# Nanobody design against phosphoribosylglycinamide formyltransferase

Target, phosphoribosylglycinamide formyltransferase: MTAAPVERLRALCLALPEVEERTSHGEPTWFAGSGRRARVFVTLSDHHHDDRLAFWCAAPGGAQERFVAEDPERYFRPPYVGHRGWLGVYLDGPAPDWRRIEGLVAQAHALVGPGG

Starting nanobody, numbered sequentially along the chain: QVQLVESGGGLVQAGGSLRLSCAASGRTSSILTVGWFRQAPGKERESVAAIFWDGGPTHYADSVKGRFTISRDNSKNTVYLQMNSLKPEDTAVYYCAAGRDLGGDEPEFYDYWGQGTQVTVSS

Computed backbone of the complex, before any changes:
Amino acid sequence: MTAAPVERLRALCLALPEVEERTSHGEPTWFAGSGRRARVFVTLSDHHHDDRLAFWCAAPGGAQERFVAEDPERYFRPPYVGHRGWLGVYLDGPAPDWRRIEGLVAQAHALVGPGG
Amino acid sequence: QVQLVESGGGLVQAGGSLRLSCAASGRTSSILTVGWFRQAPGKERESVAAIFWDGGPTHYADSVKGRFTISRDNSKNTVYLQMNSLKPEDTAVYYCAAGRDLGGDEPEFYDYWGQGTQVTVSS
Repeated sequence: MTAAPVERLRALCLALPEVEERTSHGEPTWFAGSGRRARVFVTLSDHHHDDRLAFWCAAPGGAQERFVAEDPERYFRPPYVGHRGWLGVYLDGPAPDWRRIEGLVAQAHALVGPGG
Repeated sequence: QVQLVESGGGLVQAGGSLRLSCAASGRTSSILTVGWFRQAPGKERESVAAIFWDGGPTHYADSVKGRFTISRDNSKNTVYLQMNSLKPEDTAVYYCAAGRDLGGDEPEFYDYWGQGTQVTVSS
């Protein structure tokens, strides 16, 4: 519930090129690009559908299954977009893996960007 | 291709209620989000409420919280907007819209639109 994990996530997202923060279903959400062509790569899930603090990010094929199998305490299949391969990442557990999270955020950005 | 058809609009006195319906047809398995929007004369189209197609949490504009309820009938391809305690400032054309992808709350992120239904609230 603290603001620190969310602020750190925001900083990682905004450090990437051509990123805008807007809301999606009332949650802070980060888009690659601007205007009508902007694509979501990360959205916060702050107790919105359950009691957890998490974010959802775009992920390449197969990654969701691998991360969840490797560590279900940190990673999950998000609702609504999970069938499209998106990855859920908890922020309210013990010690988020910020090095891994930085990589996931950058990868999500690259996947949805203009070439992506 | 998805078609959306709104119904249920009309004239009602302030304090009254209306229920709008949005029937979806076509390739509805592609829908991720459904929302209601409204546009008063001379104003920009604005978000009123949104829900994921499969259900789940709802989101509302501050101006309608506590008075409007968006819902979905699990057995039908239909989304509803129950509007209670209506005010003259709710007068607008109401649009149902559907999006295929996760996007912002703004109209530009929605892929399919209905024709609109007029709601007029008299004082």

All structures and binding outcomes here are computed predictions, not measurements.

## CDR2 against target H25 and Y80

Problem: What does F52L do to the predicted strength of the complex?

Solution: It weakens it greatly, so the starting design remains the reference, the best so far. Binder F52 in CDR2 rests against target H25 and Y80, whereas the mutant has no reliable pose. These two rings probably need a flat aromatic partner, which leucine cannot supply.

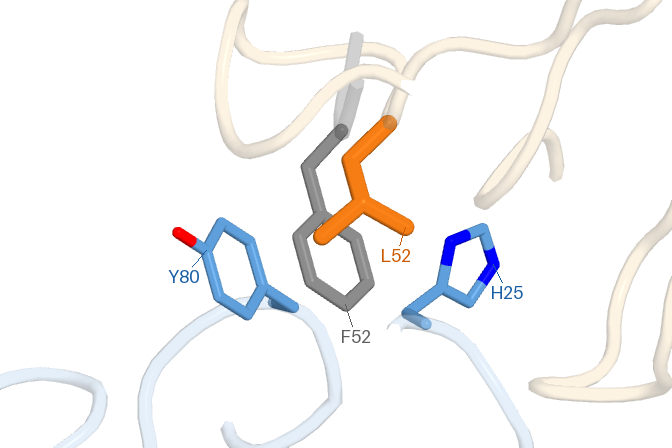
F52L beside target H25 and Y80, with the old side chain gray, the new one orange and target residues blue. In every panel, a dashed line is a polar contact in that particular model; only those that persist from model to model count as bonds in the text.

Problem: How should F52Y+T58S rank against the reference in predicted binding?

Solution: Above it, and both mutations are kept. Binder Y52 retains target H25 and Y80 and adds H49 and W56. Binder S58 grazes target H48, where threonine had no stable contact. The binder's G55 backbone gains a hydrogen bond to target Y80, while its P57 loses touch with that residue. Tyrosine's longer reach may help, but the mutations share the credit.

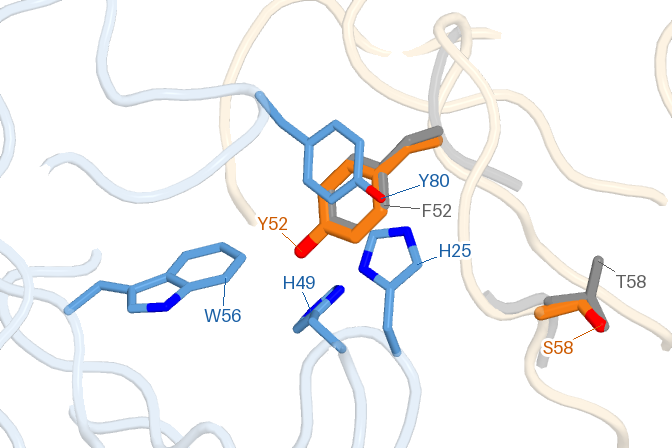
F52Y+T58S with target H25, H49, W56 and Y80.

Problem: What does D54A+H59N+R100T do to predicted binding?

Solution: It strengthens binding, and this mutant becomes the reference. In CDR2, A54 still lies against target Y80, and N59 keeps target H25 but gives up G26. In CDR3, T100 preserves the backbone hydrogen bond to target R84. Binder T33 also gains a hydrogen bond to target H25. Removing charges beside an aromatic ring and a target arginine may help, though no mutation is isolated.

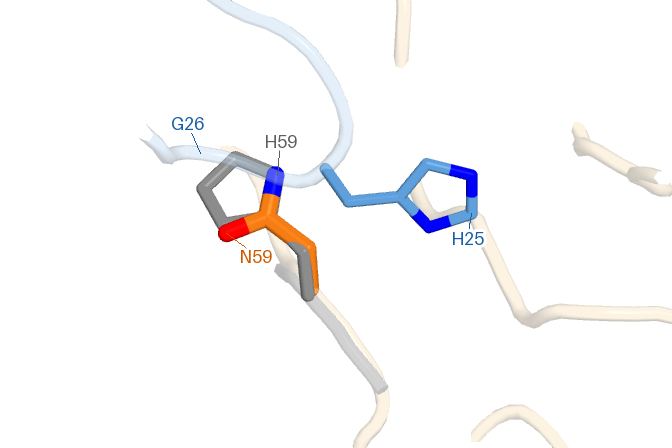
H59N with target H25 and G26.

## The nonpolar contacts of the three loops

Problem: Say whether L102P raises predicted binding.

Solution: It doesn't; it lowers it, and leucine stays. Binder L102 in CDR3 sits against target V40, T43 and W86. Proline keeps V40 and W86 but loses T43, suggesting that its short ring fills this largely nonpolar patch less well.

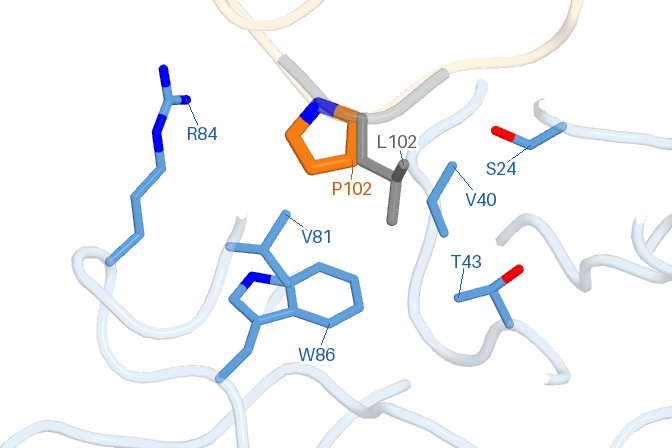
L102P with target V40, T43, W86 and their neighbors.

Problem: Before L32E+Y52M+G55W is ordered, is it expected to hurt binding?

Solution: Yes, severely, and the reference stands. No dependable pose emerges. Glutamate brings a charge where CDR1 L32 meets target Y80 and V81, methionine removes the binder's ring at 52, and tryptophan adds bulk where the G55 backbone bonds to target Y80. Any of these could be responsible.

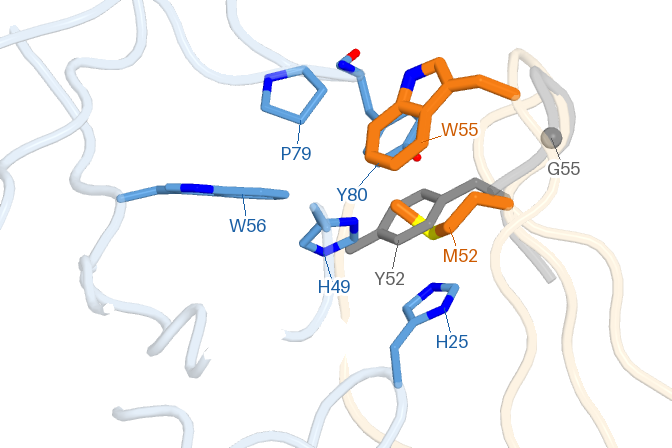
G55W and Y52M overlaid on the reference pose, near target H25, H49, W56 and Y80.

Problem: What does Y52N+L102Y do to the modelled strength of the complex?

Solution: It weakens it sharply, leaving the placement uncertain, and neither mutation is kept. Asparagine probably cannot cover target H25, H49, W56 and Y80 as binder Y52 does. Tyrosine may also be too large for the spot that binder L102 fills against target V40, T43 and W86.

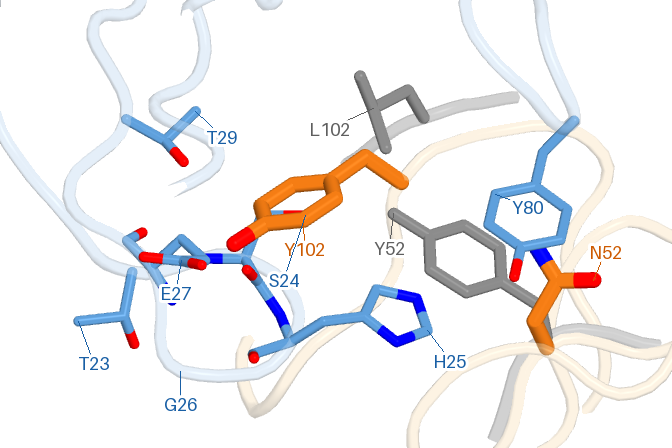
L102Y and Y52N overlaid on the reference pose, near target S24, H25 and Y80.

## CDR2 around target H48 and H49

Problem: Where should S58Y rank in predicted binding?

Solution: Far below the reference, so serine stays. Binder S58 only brushes target H48, while Y58 both touches and hydrogen-bonds to target H25. However, binder T33 loses its packing and hydrogen bond with H25, and binder A54 loses target Y80. The new ring seems to win its contacts by displacing more useful ones.

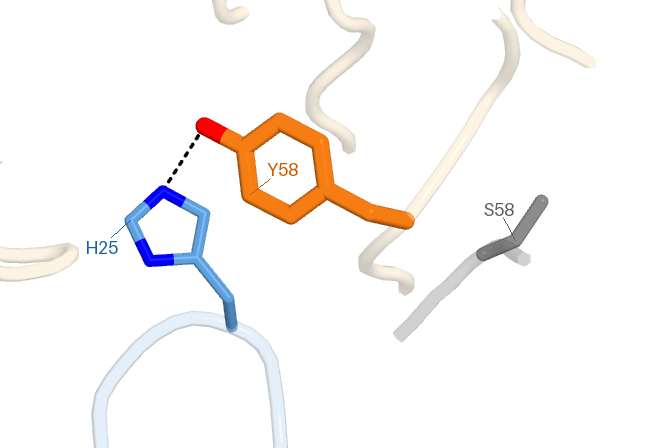
S58Y with target H25.

Problem: What is G55F+P57T predicted to do to binding?

Solution: It weakens binding greatly and is discarded. In the reference, binder G55 offers its backbone to target Y80, and binder P57 nestles against target H48 and H49. The mutant has no trustworthy pose. Glycine permits unusual backbone angles and proline restricts them, so replacing both may reshape the loop.

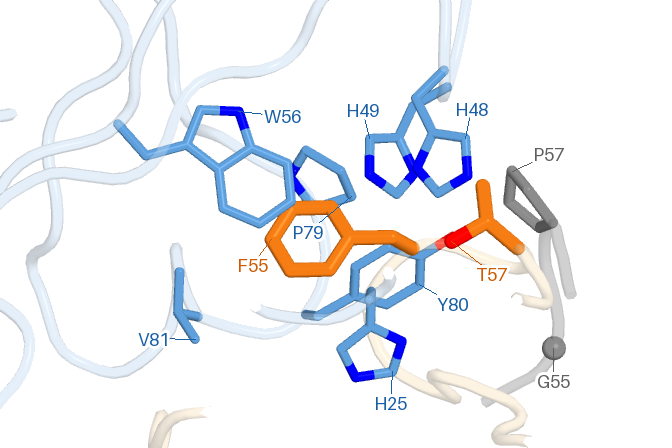
G55F+P57T overlaid on the reference pose, near target H48, H49 and Y80.

Problem: Say whether G55R+P57A+T100S raises predicted binding.

Solution: It doesn't; binding falls steeply, with no settled pose, and the reference holds. The binder again loses the glycine and proline facing target Y80, H48 and H49. They are likelier causes than T100S, since the bond from binder 100 to target R84 uses the backbone and forms with either arginine or threonine.

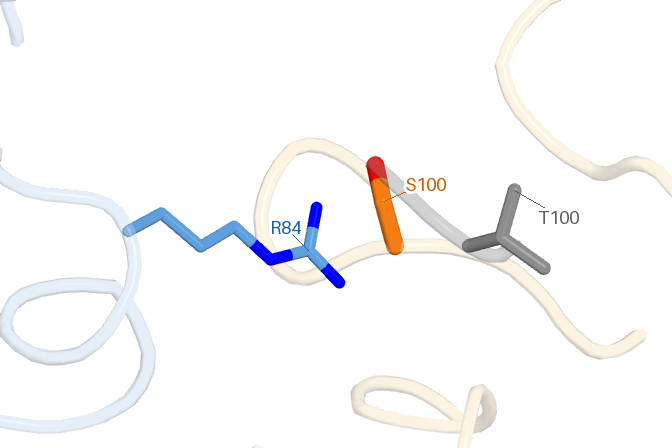
T100S overlaid on the reference pose, beside target R84.

## CDR3 and the target strand from R22 to S24

Problem: Before F109L goes on the order sheet, is it predicted to hurt binding?

Solution: Yes, badly, so phenylalanine stays. Binder F109 lies against target R22 and F31, and with leucine the complex cannot be placed reliably. An aromatic face can pair with both arginine's positive group and another ring, so hydrophobicity alone appears insufficient.

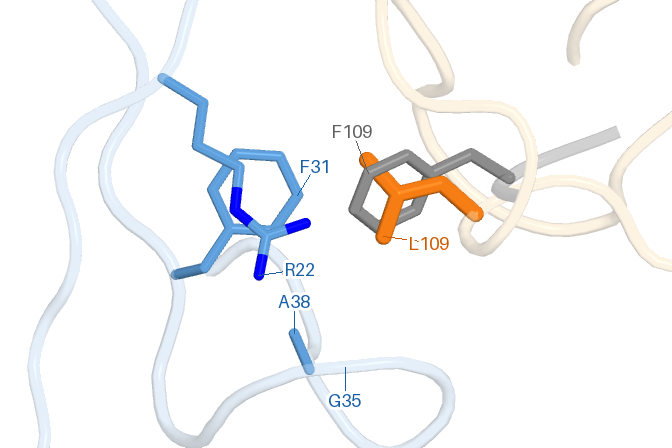
F109L with target R22, F31, G35 and A38.

Problem: What does G99Q do to the computed strength of the complex?

Solution: It strengthens it, and Q99 joins the reference. Neither glycine nor glutamine at this CDR3 position makes lasting contact with the target, although binder D105 gains packing against target T23. The contacts explain little here; glutamine may steady the loop from within.

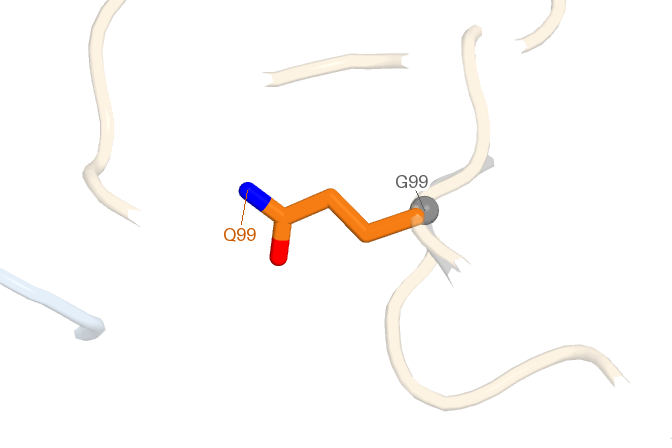
G99Q, with no target residue near enough to draw.

Problem: How should L32Q+G104A+D105G rank in predicted binding?

Solution: Far below the reference, which is retained. No convincing pose is found. Binder D105 normally hydrogen-bonds to target T23, including backbone to backbone, and to the backbones of target H25 and G26. Glycine removes its side chain's share of that network. The mutant also puts a polar group at binder 32, facing target Y80 and V81, and enlarges binder G104, which skims target T23, S24 and F31. The blame cannot be divided.

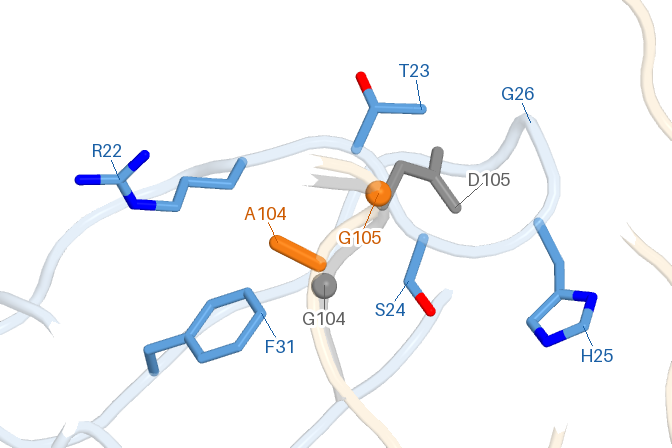
D105G and G104A with target R22 through G26 and F31.

Problem: What does Y52N+G104T+E108L do to modelled binding?

Solution: It weakens binding drastically, leaves the pose unresolved and is not kept. Binder E108 forms a salt bridge with target R22 and touches R36, and leucine cannot pair with either charge. Yet the binder also loses its ring at 52 and may be crowded at 104, so the salt bridge's own worth is unknown.

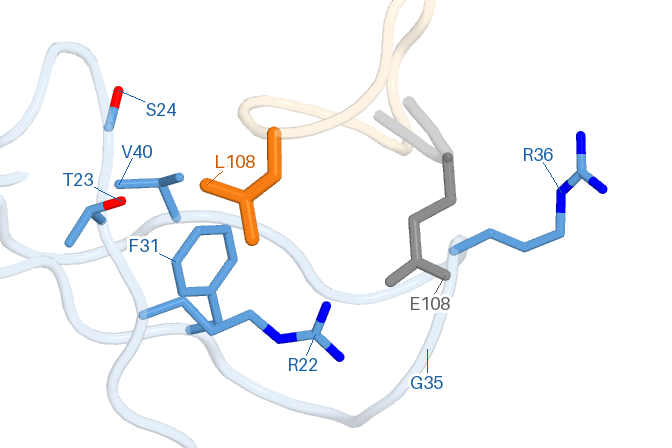
E108L overlaid on the reference pose, near target R22, F31 and R36.

Problem: Say whether L102V+G104P+F109Y raises predicted binding.

Solution: It doesn't; it lowers it greatly, with no credible pose, and the reference stays. Valine shortens the binder's reach toward target V40, T43 and W86. Proline constrains the loop near target T23 and S24, and tyrosine adds a hydroxyl beside target R22 and F31. The backbone change may dominate, but it is not tested alone.

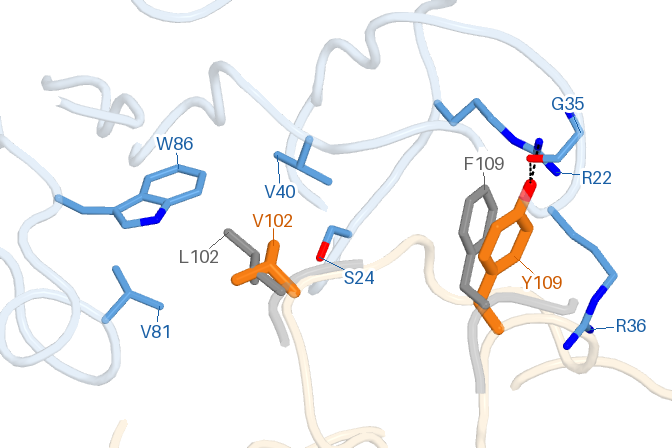
F109Y and L102V with target R22, V40, W86 and their neighbors.

## CDR2 and CDR3 across the site

Problem: Before Y52V+P57Q+G103L is ordered, is it expected to hurt binding?

Solution: Yes, heavily, and all three mutations are dropped. The mutant finds no firm placement. The binder loses its ring against target H25, H49 and Y80 and its proline against target H48 and H49. Leucine may also obstruct the close approach that lets binder G103 hydrogen-bond through its backbone to target S24.

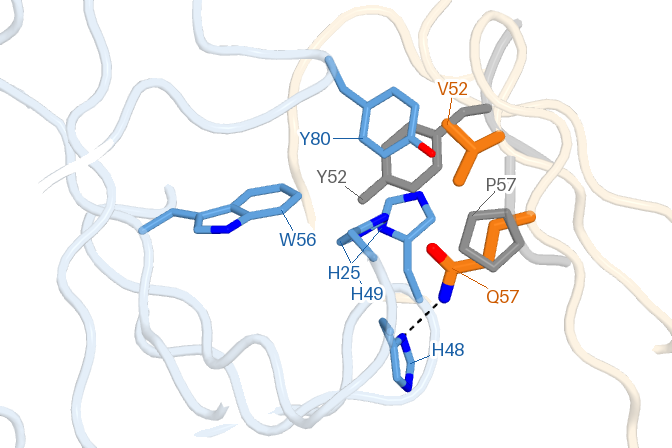
P57Q and Y52V with target H25, H48, H49, W56 and Y80.

Problem: What does Y52F+F109E do to the predicted strength of the complex?

Solution: It weakens it, and the reference is unchanged. Binder F52 keeps target H25 and Y80 but trades H49 for W56. Binder E109 forms a salt bridge with target R22 and gives up F31, while binder E108 loses both its R22 bridge and its contact with target R36. The bridge apparently just moves, at the cost of an aromatic contact, though Y52F may contribute too.

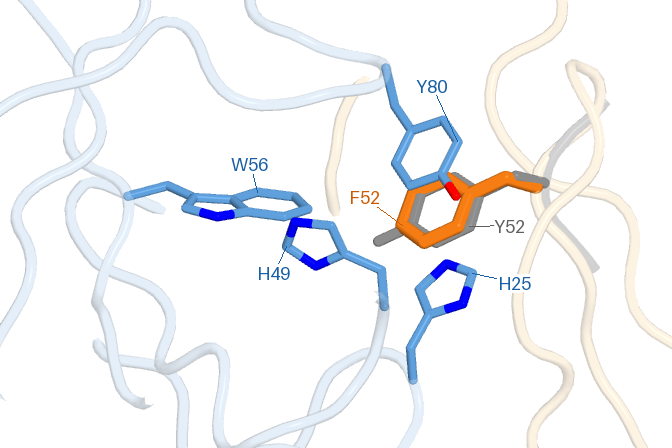
Y52F with target H25, H49, W56 and Y80.

## What this target wants

The best design carries F52Y+D54A+T58S+H59N+G99Q+R100T. It has a confidently modelled interface and is predicted to bind far better than the start.

Its sequence: QVQLVESGGGLVQAGGSLRLSCAASGRTSSILTVGWFRQAPGKERESVAAIYWAGGPSNYADSVKGRFTISRDNSKNTVYLQMNSLKPEDTAVYYCAAQTDLGGDEPEFYDYWGQGTQVTVSS

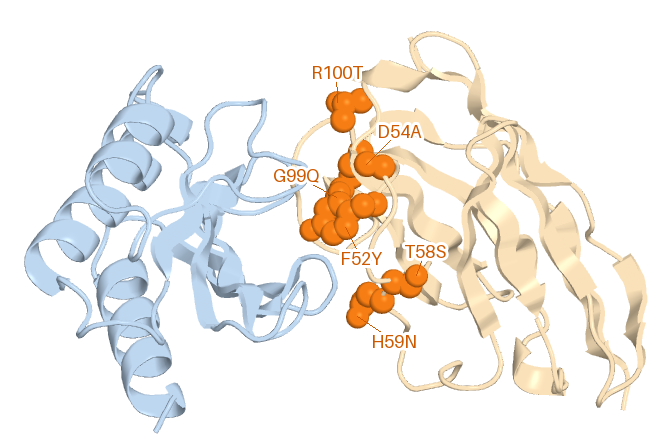
The whole complex, with the target pale blue, the binder pale orange and side chains that differ from the start as orange spheres.

The predictions favor two aromatic anchors on the binder: tyrosine at 52 against target H25, H49 and Y80, and phenylalanine at 109 against target R22 and F31. They also favor leucine at binder 102 against target V40, T43 and W86, and glutamine at binder 99, which seems to act indirectly.

Other preferences are less certain because those positions change only in groups, or never. The favored design places binder L32 and A54 against target Y80, P57 against target H48 and H49, and the polar T33 and N59 against target H25. It keeps binder glycines at 55, 103 and 104, where the backbone runs close to the target. Its acidic D101 and E108 pair with target R84 and R22, and its D105 hydrogen-bonds to target T23, H25 and G26.

The predictions argue against nonaromatic side chains at binder 52 or 109, proline at 102, a bulky ring at 58, and new contacts that merely displace existing ones.